Substitutions in an antibody Fv against a Photobacterium transposase DDE domain-containing protein

Target, the Photobacterium transposase DDE domain-containing protein: MKQAASCYQAFFSAEDRFLNPHIVPGFEPDVIVDFIQSGLTLAGCYQSGTQMPNPLLQELFLRRVFFNLLQAINHRGHSRIFRRVCWDYLHCPLLALKKFYGNSEDGRRRFQRLQREIRQVQHSSGF

Starting Fv, numbered sequentially along each chain: VH: QVQLQHSGGGLEQPGGSLRISCAASGFTVGKYKMSWVRQAPGKGLQWVSTIEAGVDVTHYADSVRGRFTVSRDTSKNMVYLQMNSLRVEDTALYYCVKPGFGFSFWGQGTLVTVSS VL: DIQMTQSPATLSVSPGETVTLSCRASQSVIKFLAWYRHKAGQAPMILVSGASSRASGAPARFSGSGYGTEFTLTITSLQSEDFAVYYCLQTLRFPYTFGQGTKVEVK

The two are predicted to dock like this:
Amino acid sequence: MKQAASCYQAFFSAEDRFLNPHIVPGFEPDVIVDFIQSGLTLAGCYQSGTQMPNPLLQELFLRRVFFNLLQAINHRGHSRIFRRVCWDYLHCPLLALKKFYGNSEDGRRRFQRLQREIRQVQHSSGF
Amino acid sequence: QVQLQHSGGGLEQPGGSLRISCAASGFTVGKYKMSWVRQAPGKGLQWVSTIEAGVDVTHYADSVRGRFTVSRDTSKNMVYLQMNSLRVEDTALYYCVKPGFGFSFWGQGTLVTVSS
Amino acid sequence: DIQMTQSPATLSVSPGETVTLSCRASQSVIKFLAWYRHKAGQAPMILVSGASSRASGAPARFSGSGYGTEFTLTITSLQSEDFAVYYCLQTLRFPYTFGQGTKVEVK
């Protein structure tokens, strides 16, 4: 309980900074990496084998990280550098979701949907 | 440009206390994680503690948990490590580090010696 | 805890050679892996972050690769300042952990 509360505090603080349009130039990787790491850590609190396993919450936070990065990549209000770094690190939550969905038919189908989302954003953003 | 300037350090007896400090310039301390890393004589690098950005959430290596406290003063752009109940094995060169992808910027280090 | 194991422990080489250093994680660190050069009397210098991104200010002769549990640092055409100790670091999970170091020394 206490460890989950700390993970939530760190994640929401990092997410607020990630969503802030006033990121200091040159510190884009710091903000983006901190957001990804804190989100993966929070999702890990709900992983099987922990004290509070919850696959729905694990998936929720993994997907929240993934789609926040996708939205930032496709958001014209962000600098080209910020969007490029988000693109370069998109594989971090993507591969965590691949592991989460596993090799079942349903899991493969859910992962294929993520891959389609990436292709759509790549086409529309020019990455 | 990012600079990290150490202060504090010195000689203490086992069981004593010491606070070491890190003054940052070129960025705002509260917006980024800050870490302490140490190197004991003849040993490799060891992570000691981290304070999270934006919140007062802290993490410690097992060897220092309950004895060391990492903190910051955003008005002075400072990071501190309060070291209590010092042991001889805490003797090391202590580095303040600003992580980016890993520990991107390092101060020059400050020496802490714990000896009877 | 994630254990980081570096190999070899010591490497004796001549200037101008190309070397590859290895770092293995006990569990996946994805790409949260950095490489450092540590010369005596100086603070460690970051060379590579994110497993493969050369750090600003790091010489072009350094390159990193790897993903998950297996990582390498390649140094082409060793210079005199490259005779030092090299560390890998994972920052995926607390406690953050360094490898034990690889010493690169002149033959």
């Amino acid at each position: 309980m206490k460890q989950a509360a700390s993970c939530y505090q760190a994640f929401f603080s990092a997410e607020d900074r990630f969503l802030n349009p006033h990121i200091v130039p040159g510190f884009e990787p710091d903000v983006i990496v901190d957001f990804i790491q804190s989100g993966l850590t929070l999702a890990g609190c709900y992983q099987s084998g922990t004290q509070m396993p919850n696959p729905l919450l694990q998936e929720l936070f993994l997907r929240r990280v993934f789609f926040n990065l996708l939205q930032a990549i496709n958001h014209r209000g962000h600098s080209r550098i910020f969007r490029r770094v988000c693109w370069d690190y998109l594989h971090c939550p993507l591969l965590a979701l691949k592991k989460f969905y596993g090799n079942s038919e349903d899991g493969r189908r859910r992962f294929q949907r993520l891959q389609r989302e990436i292709r759509q954003v790549q086409h529309s953003s020019g990455f | 440009q990012v600079q990290l300037q150490h202060s504090g350090g010195g000689l203490e007896q086992p069981g004593g206390s010491l606070r070491i400090s890190c003054a940052a310039s070129g960025f705002t301390v509260g917006k980024y994680k800050m870490s302490w890393v140490r190197q004991a004589p003849g040993k490799g690098l060891q992570w000691v503690s981290t304070i999270e950005a934006g919140v007062d959430v802290t993490h410690y290596a097992d060897s220092v948990r309950g004895r060391f406290t990492v903190s910051r003063d955003t008005s002075k752009n400072m990071v501190y490590l309060q070291m209590n109940s010092l042991r001889v094995e805490d003797t090391a060169l202590y580095y303040c580090v600003k992580p980016g992808f890993g520990f991107s910027f390092w101060g020059q280090g400050t020496l802490v010696t714990v000896s009877s | 805890d994630i254990q980081m194991t570096q190999s070899p422990a010591t490497l004796s080489v001549s200037p101008g050679e190309t070397v590859t250093l290895s770092c293995r994680a006990s569990q996946s660190v994805i790409k949260f892996l950095a490489w450092y050069r540590h010369k005596a009397g100086q603070a460690p210098m970051i060379l590579v972050s994110g497993a493969s991104s050369r750090a600003s200010g790091a010489p072009a002769r350094f390159s990193g690769s790897g993903y998950g549990t297996e990582f390498t640092l390649t140094i082409t055409s060793l210079q005199s300042e490259d005779f030092a100790v090299y560390y890998c670091l994972q920052t995926l999970r607390f406690p953050y952990t360094f490898g034990q170091g690889t010493k690169v020394e002149v033959k």

All structures and outcomes described here were predicted by computation, and none was measured.

The first design carried heavy-chain p.Lys33Tyr, replacing a CDR-H1 lysine that hydrogen-bonded to target Gln37. The result was a large predicted loss against the starting Fv, which remained the reference. No reliable binding pose emerged. A rigid aromatic ring probably could not substitute for the slender, flexible lysine and its charged tip.

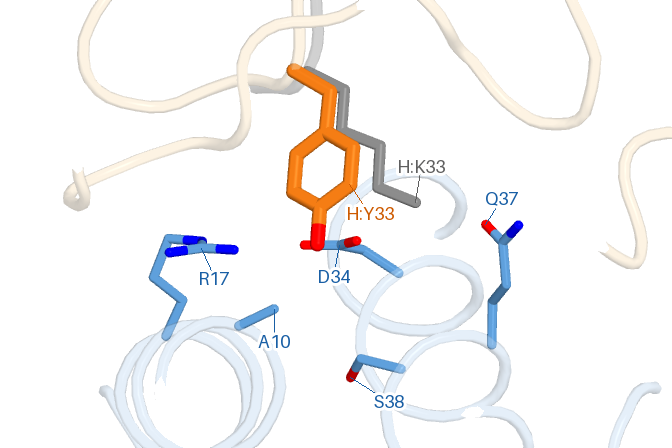
Heavy-chain p.Lys33Tyr overlaid on the earlier pose near target Asp34 and Gln37, with the old side chain gray, the new one orange and target residues blue. Only one of the repeated predictions is pictured each time, with dashes for its possible hydrogen bonds; the text goes by what most predictions agree on, which may be fewer bonds.

Heavy-chain p.Lys33Thr + p.Gly54Glu changed the same lysine along with a CDR-H2 glycine that grazed target Ser13 and Arg17. This design underperformed badly in silico and could not be placed with confidence. Threonine may have been too short to reach Gln37, or glutamate too bulky for the glycine's position.

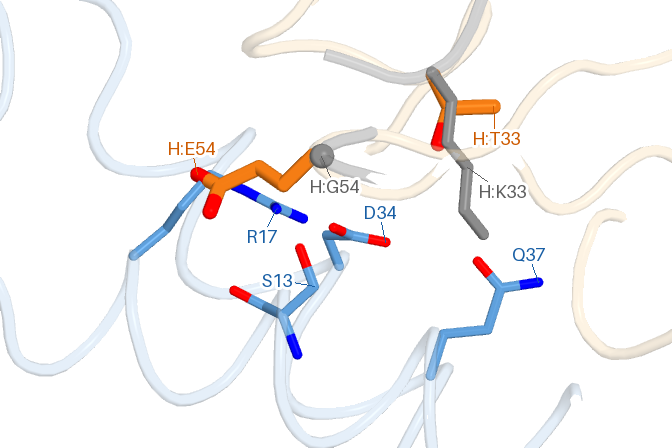
Heavy-chain p.Lys33Thr + p.Gly54Glu overlaid on the earlier pose, with target Ser13, Arg17, Asp34 and Gln37.

In light-chain p.Ile30Leu + p.Arg93Gln, the original CDR-L1 isoleucine rested against target Cys92, and the CDR-L3 arginine brushed target Gln47. Predicted affinity rose, and this design became the reference. Leu30 kept the Cys92 contact, while Gln93 had no lasting partner. Heavy-chain Lys33 now also lay against target Asp34, and light-chain Tyr67 against target His91. The Fv may have settled more snugly, though neither substitution could be credited alone.

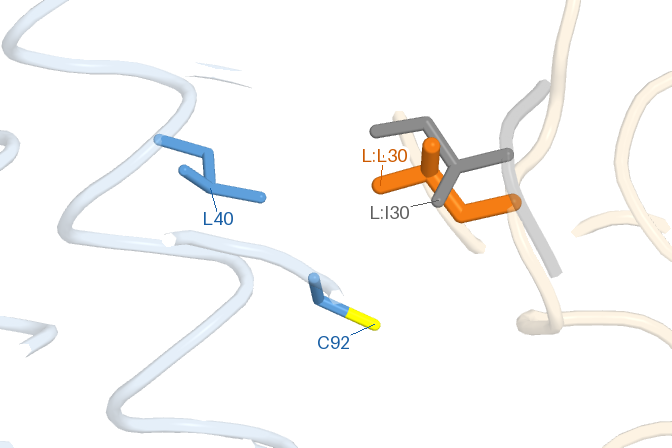
Light-chain p.Ile30Leu, with target Leu40 and Cys92.

Heavy-chain p.Phe101Tyr + light-chain p.Tyr96Phe altered a CDR-H3 ring packed against target Pro29, Val33 and Tyr89, and a CDR-L3 ring in marginal contact with target Gln37. The pair gave a predicted gain and was carried forward. Tyr101 preserved the packing, hydrogen-bonded to Tyr89 and bonded through its backbone to target Asp30, while Phe96 remained peripheral. Adding polar contacts without sacrificing the ring plausibly helped, although the light-chain change may have contributed.

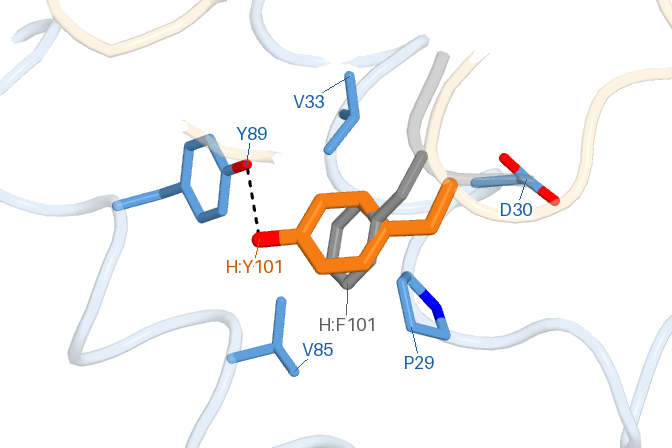
Heavy-chain p.Phe101Tyr, with target Pro29, Asp30, Val33, Val85 and Tyr89.

Heavy-chain p.Lys33Arg + light-chain p.Phe94Ser replaced the lysine, by now salt-bridged to target Asp34 as well as bonded to Gln37, and a CDR-L3 phenylalanine that skimmed Gln37. Binding was predicted to be severely impaired, and no dependable pose was found. Arginine retained the positive charge, so its broader tip may have fitted poorly, or the loop may have needed the phenylalanine.

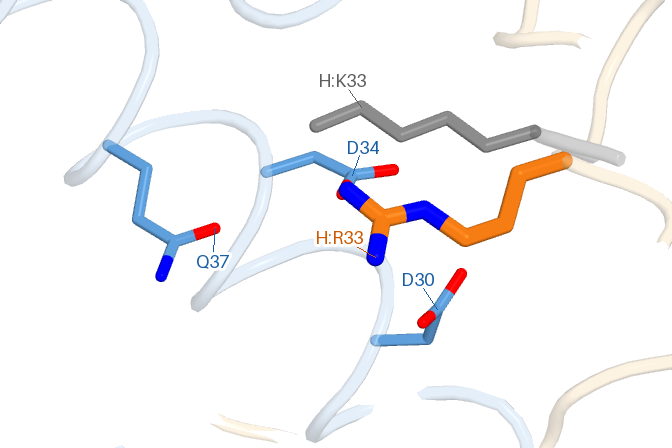
Heavy-chain p.Lys33Arg, with target Asp30, Asp34 and Gln37.

Next came heavy-chain p.Gly54Gln + light-chain p.Lys31Glu. The glycine lay lightly against target Ser13, while the CDR-L1 lysine hydrogen-bonded to the backbone of target Asp88 and packed against target Tyr89, His91 and Cys92. Predicted affinity fell sharply. The Fv adopted a different pose, with Gln54 on Cys92 and Glu31 on target Arg80. Glutamate cannot donate lysine's hydrogen bond and might be repelled by Asp88, though crowding at position 54 was also possible.

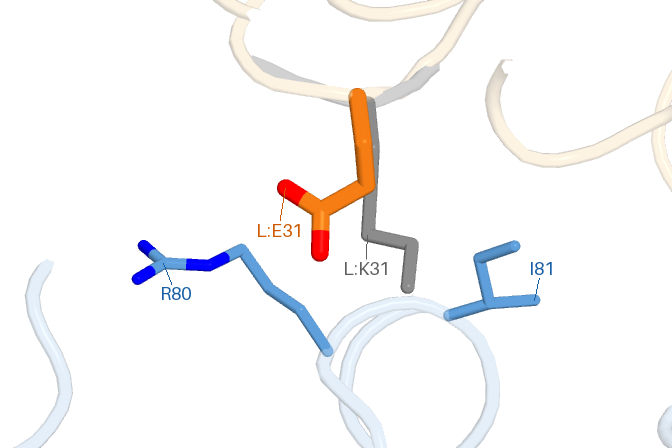
Light-chain p.Lys31Glu, with the earlier binder overlaid on the new pose beside target Arg80 and Ile81.

Heavy-chain p.Gly54Asn + p.Val57His changed that glycine again, together with a CDR-H2 valine lying on target Ser6 and Gln9. A large predicted loss followed. Asn54 hydrogen-bonded to Ser13 and His57 to Ser6, and other contacts appeared, including a salt bridge from heavy-chain Lys98 to target Asp30. However, heavy-chain Glu52 left target Ala10, and the backbone bonds from heavy-chain Ala53 to target Arg17 and from Tyr101 to Asp30 disappeared. The larger side chains probably displaced a closely fitted loop.

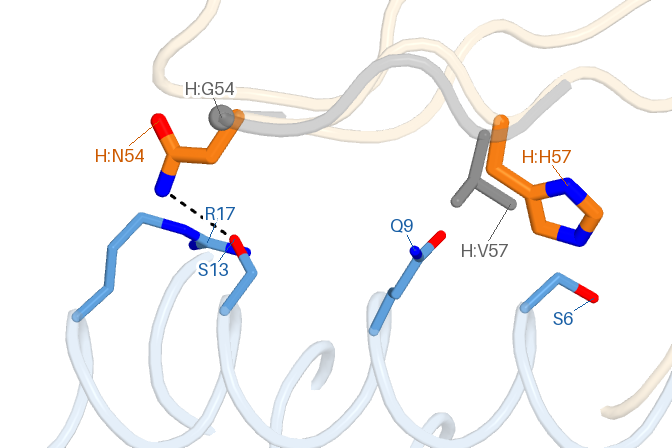
Heavy-chain p.Gly54Asn + p.Val57His, with target Ser6, Gln9, Ser13 and Arg17.

Heavy-chain p.Val55Thr + p.Val57Ile modified both CDR-H2 valines, the former just reaching target Gln9 and Ser13 and the latter resting on Ser6 and Gln9. These substitutions were expected to hurt binding. Thr55 remained marginal, Ile57 kept only Ser6, and heavy-chain Lys33 lost its packing against target Asp34. As with histidine, anything larger than valine at position 57 may have fitted this helix less well.

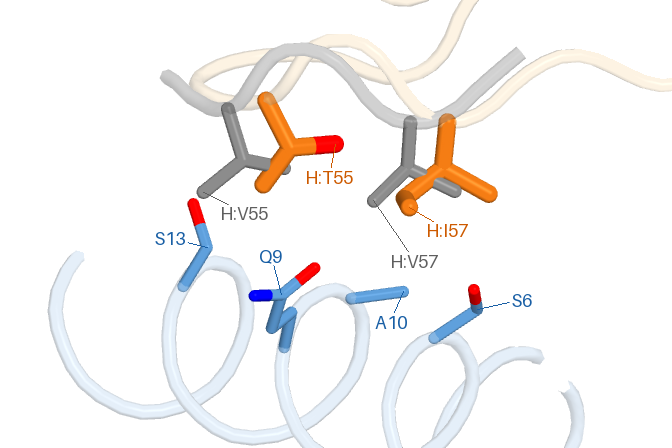
Heavy-chain p.Val55Thr + p.Val57Ile, with target Ser6, Gln9, Ala10 and Ser13.

Heavy-chain p.Ala53Val + light-chain p.Phe32Tyr involved a CDR-H2 alanine whose backbone bonded to target Ser13 and Arg17, and a CDR-L1 ring nestled among target Val33, Ile36, Gln37 and Tyr89. The design fell far below the reference in silico, with no trustworthy pose. Valine could have crowded the backbone bonds, or the tyrosine hydroxyl could have been unwelcome in a largely nonpolar patch.

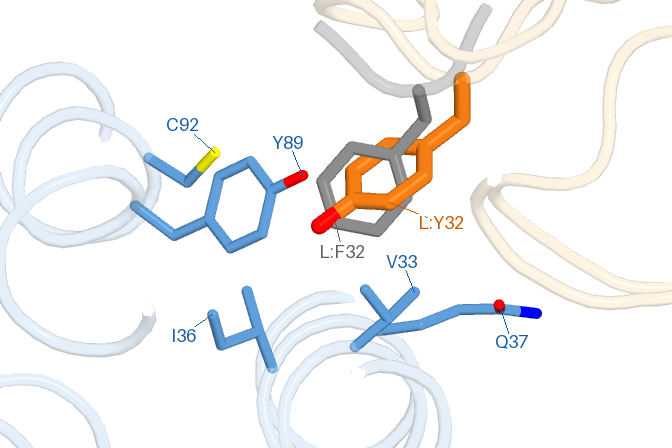
Light-chain p.Phe32Tyr, with target Val33, Ile36, Gln37, Tyr89 and Cys92.

Heavy-chain p.Ala53His + light-chain p.Phe94Leu replaced the same alanine and the phenylalanine at the fringe of target Gln37. Predicted affinity dropped steeply. His53 hydrogen-bonded to target Ser13 and packed against target Ala14 and Arg17, while Leu94 made no consistent contact. Despite some new contacts elsewhere, hydrogen bonds were lost between heavy-chain Tyr101 and target Tyr89, and between the light-chain Leu92 backbone and Gln37. Extra bulk at position 53 may have shifted the Fv, or the missing ring may have loosened CDR-L3.

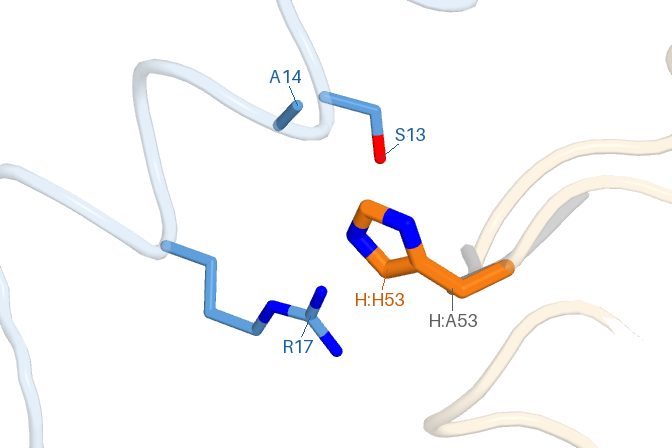
Heavy-chain p.Ala53His, with target Ser13, Ala14 and Arg17.

In heavy-chain p.Tyr32His + light-chain p.Leu30Gln, the outgoing CDR-H1 tyrosine packed against target Val24 and the leucine against target Cys92. The combination was predicted to impair binding. His32 lay on target Phe27 instead, and Gln30 stayed on Cys92. Heavy-chain Lys98 gained a salt bridge to target Asp30 and light-chain Phe32 reached target Leu40, but Tyr101 lost its bond to Tyr89. Both substitutions put more polar groups on hydrophobic surfaces, a likely cost.

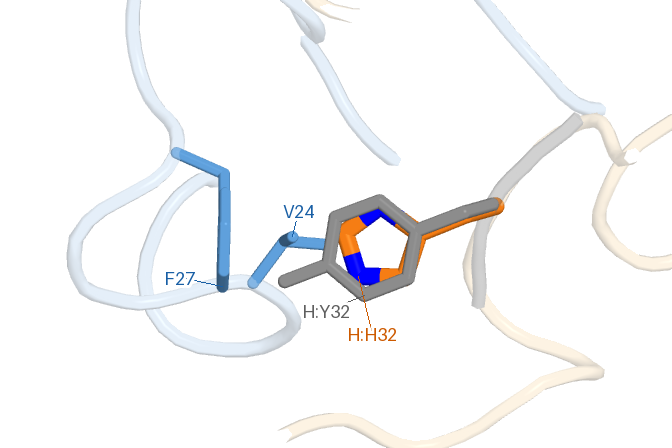
Heavy-chain p.Tyr32His, with target Val24 and Phe27.

Heavy-chain p.Lys31Asp + p.Lys33Tyr removed a CDR-H1 lysine loosely touching target Arg17 and Ile23, plus the lysine engaging target Asp34 and Gln37. The predicted loss was large, and the pose could not be established. Because p.Lys33Tyr alone had behaved similarly, the result said little about Asp31.

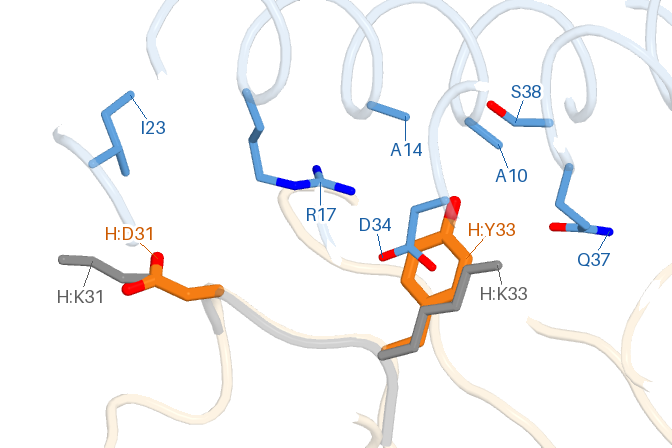
Heavy-chain p.Lys31Asp + p.Lys33Tyr overlaid on the earlier pose, with target residues including Arg17, Ile23, Asp34 and Gln37.

Heavy-chain p.Gly102Tyr placed a ring on a CDR-H3 glycine that had only slight contact with target Asp30. The design outperformed the reference in silico and replaced it. Tyr102 packed against target Pro29, a favorable type of contact for an aromatic ring. This apparently outweighed the loss of the hydrogen bond between Tyr101 and target Tyr89.

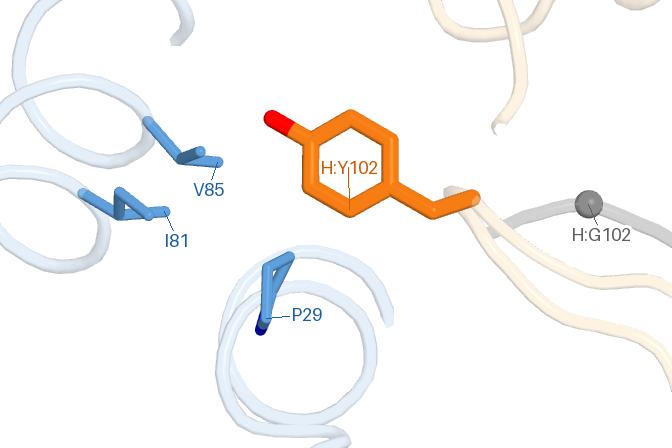
Heavy-chain p.Gly102Tyr, with the earlier binder overlaid on the new pose beside target Pro29, Ile81 and Val85.

Heavy-chain p.Lys31Arg + p.Gly100Thr changed a lysine now resting on target Val24 and a CDR-H3 glycine grazing target Asp30. Predicted affinity fell. Arg31 moved to target Pro25, and Thr100 added nothing new. Heavy-chain Tyr32 left target Val24 and Phe27 for packing and a hydrogen bond with target Glu28, suggesting that the polar contact did not repay the lost hydrophobic packing.

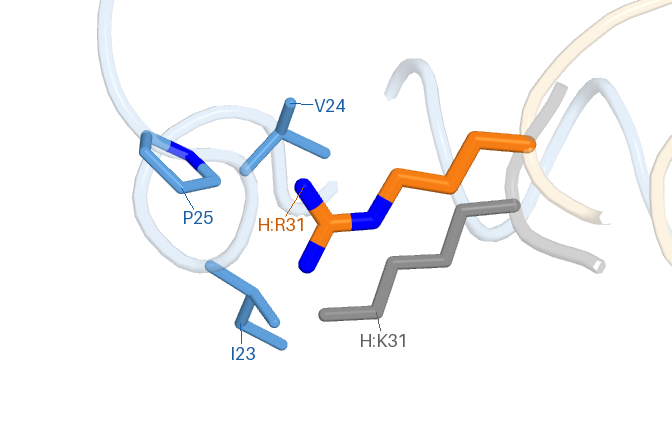
Heavy-chain p.Lys31Arg, with target Ile23, Val24 and Pro25.

The best design overall combined heavy-chain p.Phe101Tyr + p.Gly102Tyr with light-chain p.Ile30Leu + p.Arg93Gln + p.Tyr96Phe. It had a confidently modelled interface and a large predicted gain over the starting Fv.

Its sequence was: VH: QVQLQHSGGGLEQPGGSLRISCAASGFTVGKYKMSWVRQAPGKGLQWVSTIEAGVDVTHYADSVRGRFTVSRDTSKNMVYLQMNSLRVEDTALYYCVKPGYYFSFWGQGTLVTVSS VL: DIQMTQSPATLSVSPGETVTLSCRASQSVLKFLAWYRHKAGQAPMILVSGASSRASGAPARFSGSGYGTEFTLTITSLQSEDFAVYYCLQTLQFPFTFGQGTKVEVK

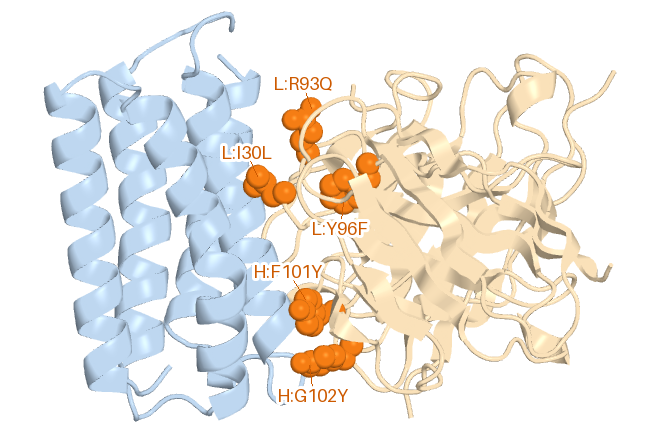
The final complex, with the target pale blue, the binder pale orange and side chains differing from the start as orange spheres.

The predictions favored a polar anchor surrounded by hydrophobic packing. Heavy-chain Lys33 supplied the anchor at target Asp34 and Gln37, and every design replacing it fared much worse. Aromatic rings suited heavy-chain positions 101 and 102 around target Pro29, heavy-chain position 32 on target Val24 and Phe27, and light-chain position 32 on target Val33, Ile36 and Tyr89. The best design also kept light-chain Leu30 on target Cys92 and light-chain Lys31 at the backbone of target Asp88.

Along the target helix from Ser6 to Arg17, the predictions favored small heavy-chain residues: Ala53, Gly54, Val55 and Val57. They argued against enlarging this loop's side chains, reversing the charge at light-chain position 31, or trading hydrophobic packing for polar contacts. Most of these preferences came from paired substitutions, so the firmest were to retain heavy-chain Lys33 and to place tyrosine at heavy-chain position 102.